User: How can a small helical protein grip a barrel wall that offers mostly shallow, greasy surface and few polar groups? The target is an outer membrane beta-barrel protein from Rhodobacterales, and the binder is a 68-residue minibinder.

Target: MKHLIAALLTTIAFASSASAQNFTYEIYGGYAFKDTSGLQHGTPGNDFPMAEGHALGVGAYTDLAGFEVGADFMITDRRYAGYPTGVESTSLMLNGRYPFQIANGVTGYAGLGLGVIKVEYDNSDSEKYGYYNTPGGQISLGVRLPLGANEVLTEVKYQTVFKDKKINAMEQKTQEYNSFSLVFGFRF

Starting binder: DSRAIGLFFYFFLRAFYRELMRLLRKDYEEKKANDDGDEEAEKLKNAIDFFDFFFDGVLDFFESRFFA

Folding the sequences together gives this model.
Amino acid sequence: MKHLIAALLTTIAFASSASAQNFTYEIYGGYAFKDTSGLQHGTPGNDFPMAEGHALGVGAYTDLAGFEVGADFMITDRRYAGYPTGVESTSLMLNGRYPFQIANGVTGYAGLGLGVIKVEYDNSDSEKYGYYNTPGGQISLGVRLPLGANEVLTEVKYQTVFKDKKINAMEQKTQEYNSFSLVFGFRF
Amino acid sequence: DSRAIGLFFYFFLRAFYRELMRLLRKDYEEKKANDDGDEEAEKLKNAIDFFDFFFDGVLDFFESRFFA
């Protein structure tokens, strides 16, 4: 009992200290659109269903000279229709966002980010491949609305890798990764 | 289940859209009533038109997946 209470109080104290440093945090989830532009290994062809799925992420930002500067960590998990396999991504982005007032109580923002993206393709041959620690970029456009003392947001996010990779020896074209997602989140 | 997750996302997105439009239209009417607010009212009208177009498209997309 005392150890659990002490651990809880310590966690609350650290969170309070982080808040005192003017960081704002975000948690978000949503839809990862089909048509990641990379080749889908295992069954290349016109009839193979495109991957679609979900996104989930967190971010932390601070105000700096009229911009929001921070980072976000996002995962996506896209499934081929009717298959247990798909395309997974993990990204860590350092972002700068410019917030602007669209109307009273409505904040828009536009952001750019640079970071690393890990993309894993799972094929029907039980082989995994992808971009490990690949440089990539991010464009974000969003809107925030008040919810009590906090905010809710809707954001369109685009991610791309800066260097394509070959999937296998029989494909001459490099694998591209272009990801669109639409997320809904809570900012606190 | 991805369908259940999509339905929760759809309903939250719909609520977000409704509140967004309420705030935009409220501010638009306040600016339109001000003789000196015509330029601001025009910008707000453009924002309303853009978000109406965008969210109508997005909501129609999700509705066709879940209700058609």

Advisor: It starts by laying two helices, rich in leucine and phenylalanine, against the barrel's strands. All structures and binding effects here come from computation, not laboratory measurement.

User: What do L20W and D27Y do to the binder?

Advisor: Predicted binding is sharply reduced, with no reliable placement. On helix 1, Leu20 touches target Val106 and Leu145, while Asp27 meets target Ala103 and hydrogen-bonds to the Asn104 backbone. Crowding or losing that bond could be responsible.

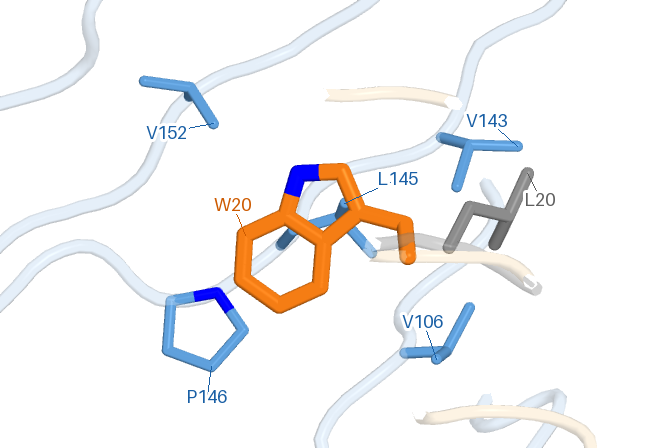
L20W overlaid on the earlier pose near target Val106 and Leu145, with the old side chain gray, the new orange and target residues blue. Each close-up shows one of several predicted models, with close polar atoms joined by dashes; a bond that most other predictions lack is treated as absent in the text.

User: And R65K, on helix 2?

Advisor: Predicted binding is essentially unchanged. Lysine keeps arginine's salt bridge to target Glu52 and adds contact with target Tyr31. The starting design remains the running best.

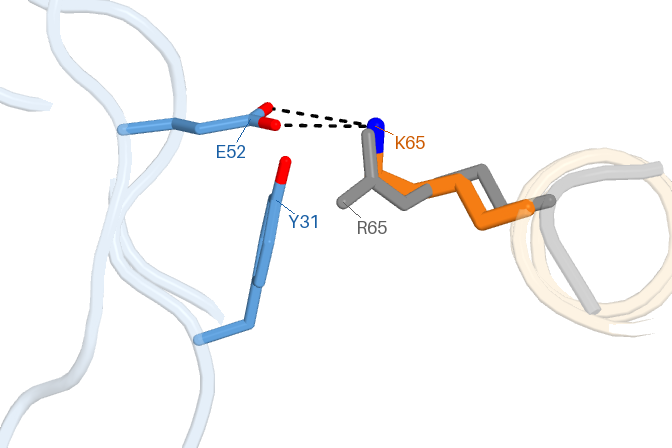
R65K beside target Tyr31 and Glu52.

User: What about F9Y, on helix 1?

Advisor: The modelled interface improves greatly. Phe9 lies against target Gly30, Leu182 and Phe184. Tyrosine trades Leu182 for Tyr31 and His54, and hydrogen-bonds to His54 and the Gly30 backbone. Its hydroxyl plausibly anchors the helix while the ring still covers greasy surface. Binder Leu13 and Phe62 pick up target Leu182, and binder Phe66 reaches Tyr31, though binder Phe16 leaves Phe184. This becomes the running best.

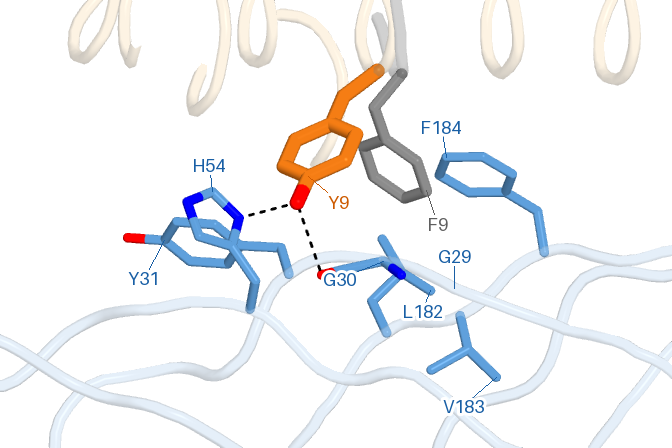
F9Y among target Gly30, Tyr31, His54, Leu182 and Phe184.

User: How does L44V compare with that?

Advisor: Predicted binding stays about level. Leu44, on helix 2, rests against target Ala103, whereas the shorter valine only grazes Ile102 and Ala103. That contact probably contributes little. The replacement is not kept.

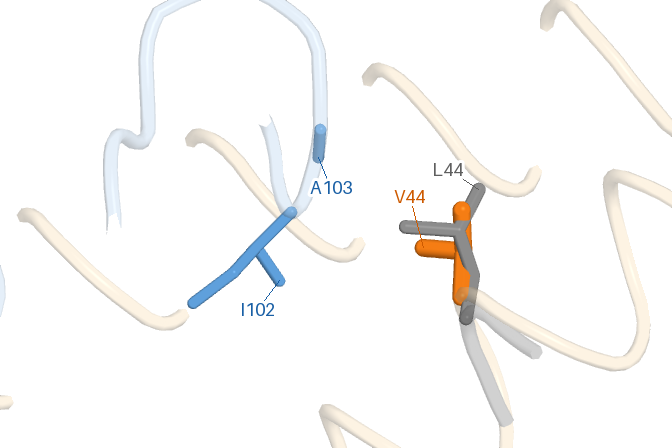
L44V near target Ile102 and Ala103.

User: What does R65K do with Tyr9 present?

Advisor: The modelled interaction holds roughly steady. Lysine still touches target Glu52 but loses arginine's salt bridge, suggesting that this charge pair is dispensable. Arg65 stays.

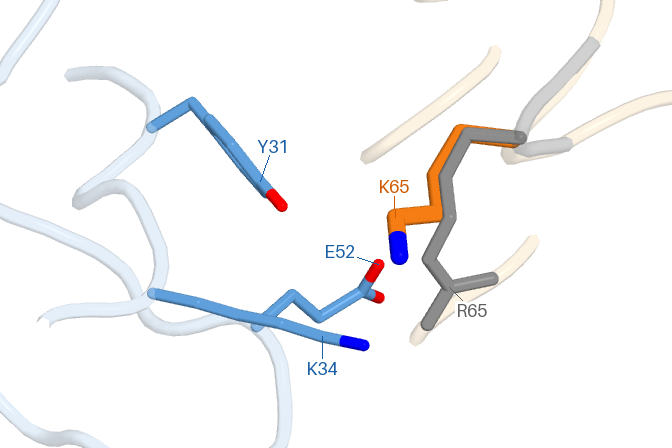
R65K near target Tyr31, Lys34 and Glu52.

User: And E19I with F51L?

Advisor: The modelled interface deteriorates badly, leaving no trustworthy pose. Binder Glu19 lies against target Leu145, and binder Phe51 spans target Ile102 and Val143. Leucine may cover that gap less well than a ring, but either replacement could be at fault.

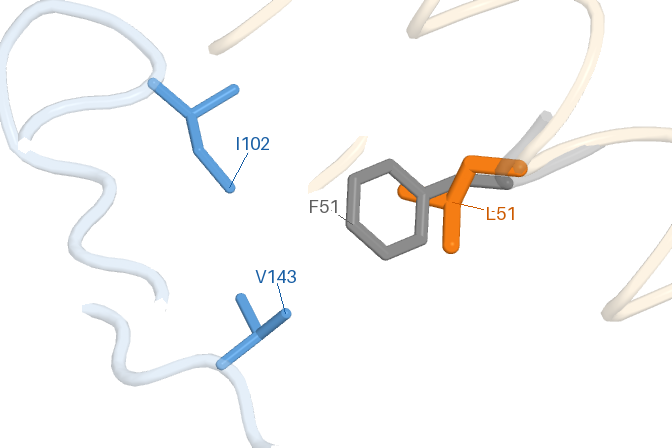
F51L overlaid on the earlier pose by target Ile102 and Val143.

User: What happens with F16Q?

Advisor: Predicted binding is far weaker, and the binder's position becomes uncertain. Phe16, on helix 1, covers target Val143, Leu145, Val152, Leu153 and Thr154. Glutamine would put a polar amide on this largely hydrophobic patch, probably sacrificing central packing.

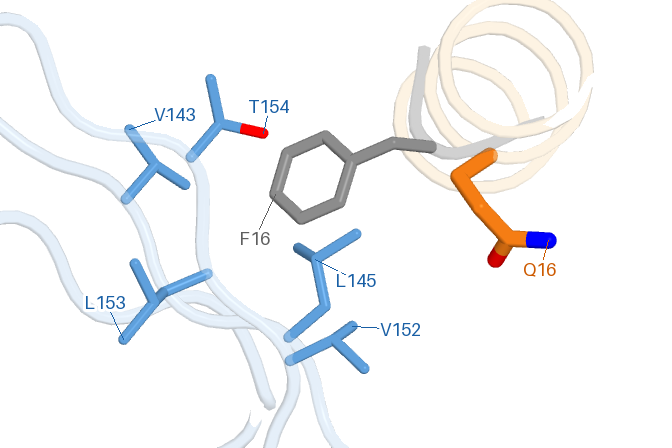
F16Q overlaid on the earlier pose by target Val143, Leu145, Val152, Leu153 and Thr154.

User: How about F61W with R65Y?

Advisor: The modelled interaction gets much weaker, with no dependable arrangement. Binder Phe61 nestles against target Tyr31 and Phe33, and binder Arg65 pairs with target Glu52. Since lysine loses that salt bridge harmlessly, added aromatic bulk seems a likelier cause than lost charge.

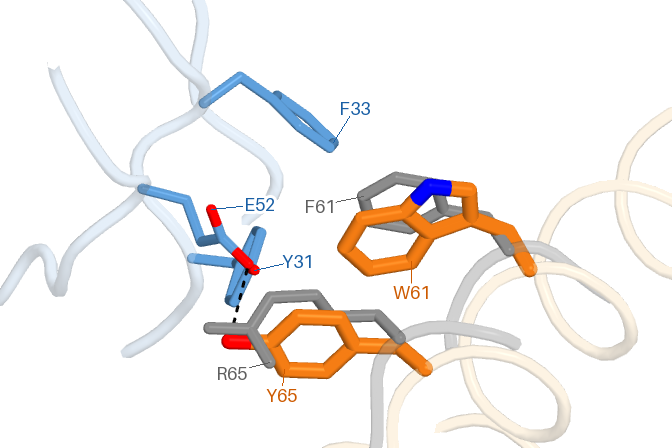
F61W and R65Y near target Tyr31, Phe33 and Glu52.

User: What comes of L24Y and F62L?

Advisor: Predicted binding is greatly reduced, and no credible pose emerges. Binder Leu24 contacts target Val106, while binder Phe62 meets target Tyr31 and Leu182. Tyrosine might crowd the former spot, or leucine underfill the latter.

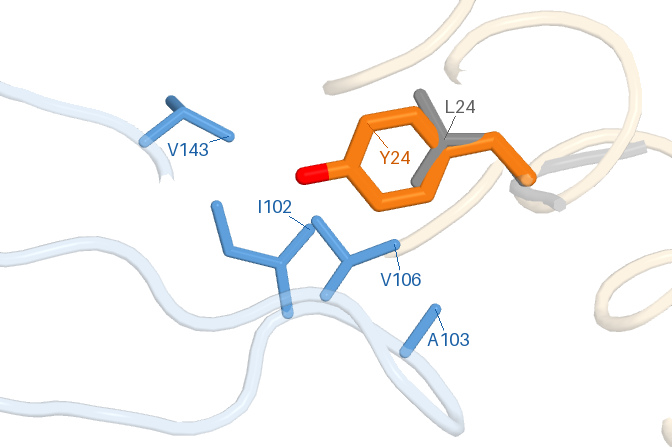
L24Y overlaid on the earlier pose near target Ile102, Ala103 and Val106.

User: And L23M with R65H?

Advisor: Predicted binding is weaker. In the binder, Met23 keeps leucine's contact with target Val106 and adds Gly105 and Pro146. His65 exchanges the salt bridge to target Glu52 for a hydrogen bond. These contacts do not clearly explain the decline.

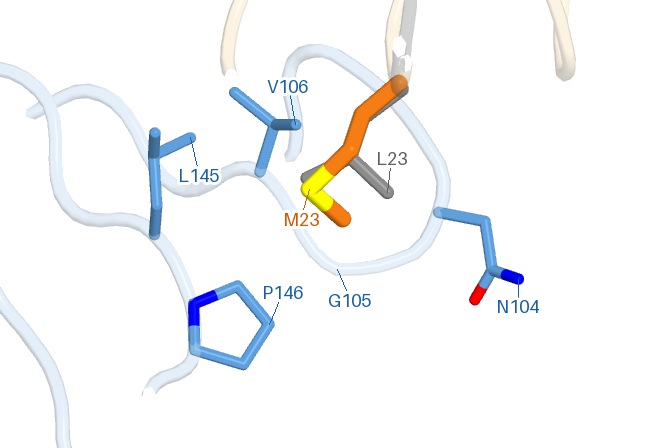
L23M beside target Gly105, Val106 and Pro146.

User: What do Y9D and L20I do?

Advisor: The modelled interface deteriorates severely, with no convincing placement. Aspartate lacks Tyr9's ring and probably cannot reach its hydrogen-bond partners, target Gly30 and His54. Isoleucine also changes the shape facing target Val106 and Leu145, so the blame cannot be divided.

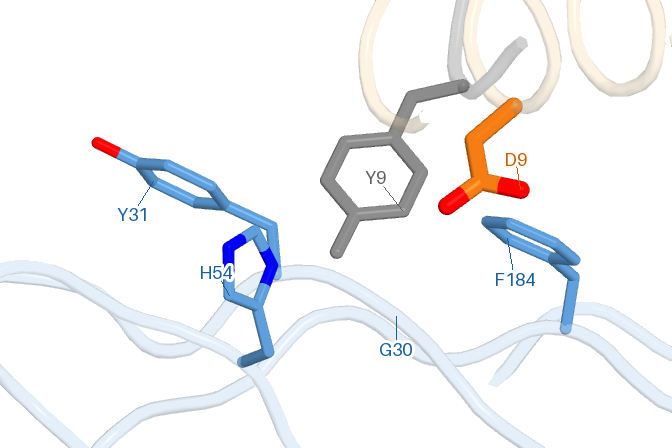
Y9D overlaid on the earlier pose near target Gly30, Tyr31, His54 and Phe184.

User: What about L13A with D56N?

Advisor: Predicted binding is improved. Binder Leu13 touches target Leu182 and Phe184, and alanine keeps only Phe184. Binder position 56 makes no lasting target contact either way. Binder Phe12 gains target Val152, and Phe62 gains target Phe184 as Tyr9 loses it. A smaller side chain may let its neighbours settle, but removing a charge could also matter. Both replacements enter the running best.

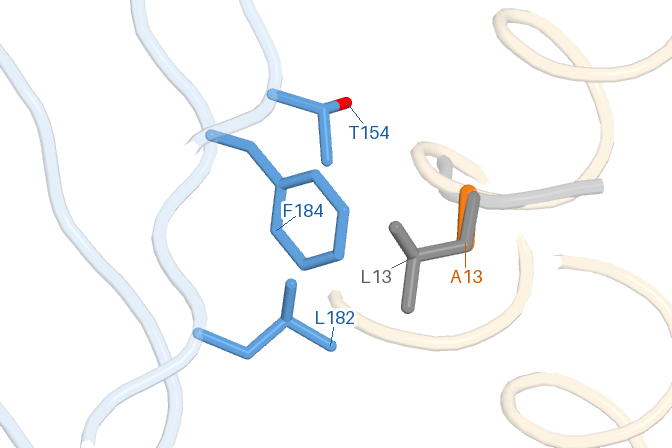
L13A near target Thr154, Leu182 and Phe184.

User: How does F12D fare?

Advisor: Predicted binding becomes much weaker, without a reliable pose. Phe12, on helix 1, lies across target Val152 and Phe184. Aspartate removes the ring and brings a charge to nonpolar surface, which is probably costly.

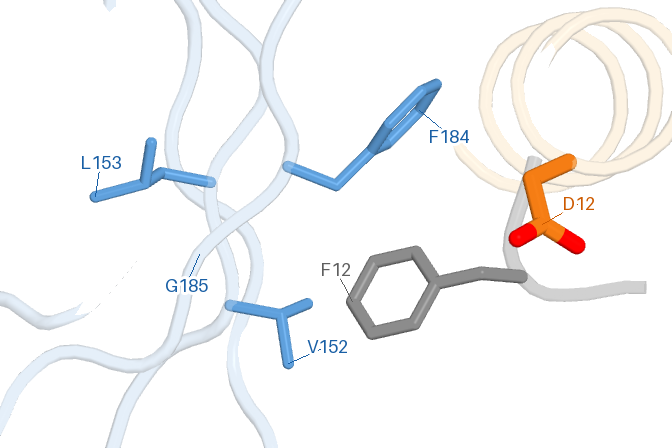
F12D near target Val152, Leu153, Phe184 and Gly185.

User: And I5L with E19L?

Advisor: The modelled interaction gets weaker. Binder position 5 still touches target His54, and position 19 still touches target Leu145. Binder Leu23 gains target Pro146, so lost contacts offer no explanation.

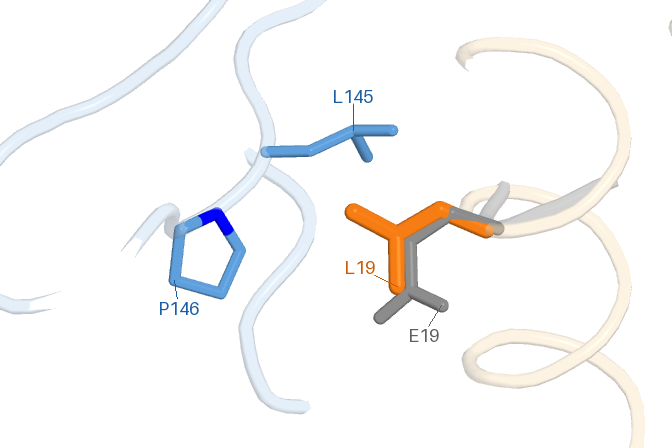
E19L, from the paired replacement, beside target Leu145 and Pro146.

User: What does E19L do alone?

Advisor: Predicted binding is reduced, so this replacement suffices for a decline. Leucine keeps glutamate's contact with target Leu145, and binder Leu23 adds Leu145 and Pro146. The contacts leave the cause unclear, but a greasier side chain does not automatically help.

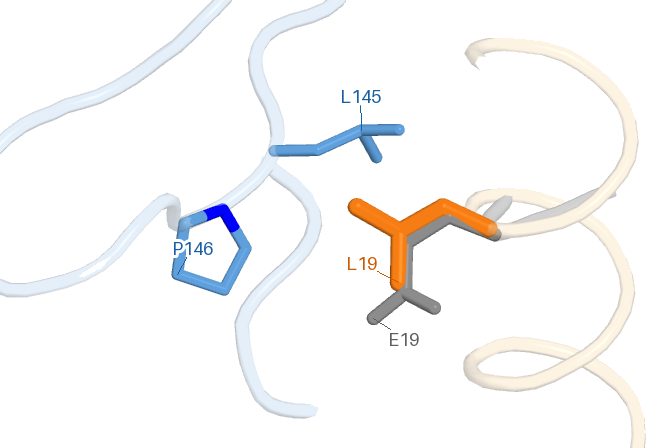
E19L alone beside target Leu145 and Pro146.

User: What about L20F?

Advisor: The modelled interface deteriorates markedly. The ring keeps target Val106 and Leu145 and adds Val143, while binder Leu23 and Leu24 gain nearby contacts. However, binder Phe12, Leu44 and Phe54 lose target Val152, Ala103 and Val156, respectively. The extra bulk may shift both helices, gaining locally at a wider cost.

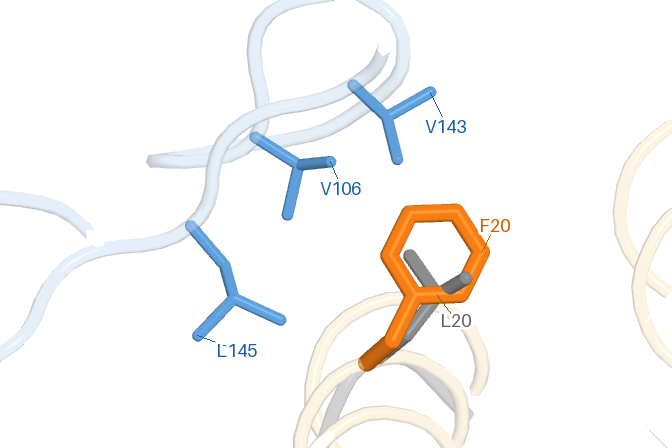
L20F against target Val106, Val143 and Leu145.

User: And L20P with E30M?

Advisor: Predicted binding is far weaker, with no settled placement. Proline would shorten the side chain facing target Val106 and Leu145 and likely distort helix 1. Binder Glu30 has no persistent target contact, making proline the likelier, though unproven, cause.

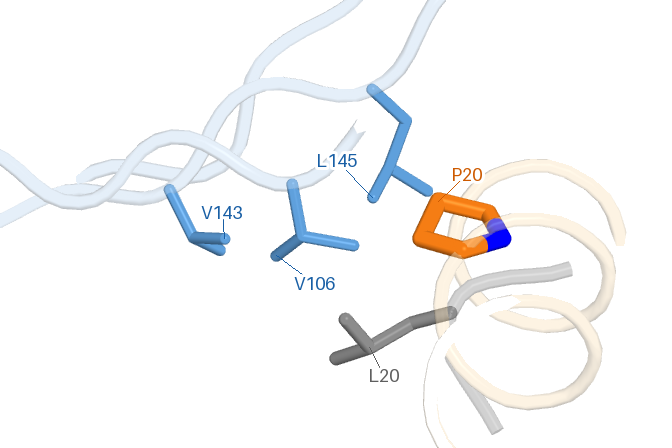
L20P overlaid on the earlier pose by target Val106, Val143 and Leu145.

User: Which design comes out best overall?

Advisor: The one carrying F9Y, L13A and D56N. Its predicted binding is far stronger than the starting design's, and its interface is modelled with confidence.

Final binder: DSRAIGLFYYFFARAFYRELMRLLRKDYEEKKANDDGDEEAEKLKNAIDFFDFFFNGVLDFFESRFFA

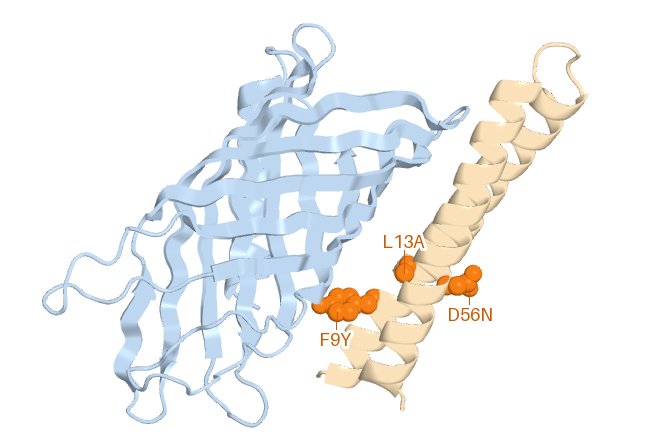
The final complex, with the target pale blue, the binder pale orange and side chains that differ from the start as orange spheres.

User: So what does this target want from a binder?

Advisor: The predictions favor broad hydrophobic coverage with a well-placed polar anchor. On the binder, that means tyrosine at 9 to hydrogen-bond with target Gly30 and His54, phenylalanines at 12 and 16 over the strands around target Val152, and leucine at 20 against target Val106 and Leu145. Alanine at 13 with asparagine at 56 is favored as a pair. Binder Phe51, Phe61 and Phe62 supply aromatic packing from helix 2, though none is changed alone.

Binder positions 44 and 65 tolerate valine and lysine, respectively. The predictions argue against aspartate at 12, glutamine at 16, a large ring at 20, and leucine in place of Glu19.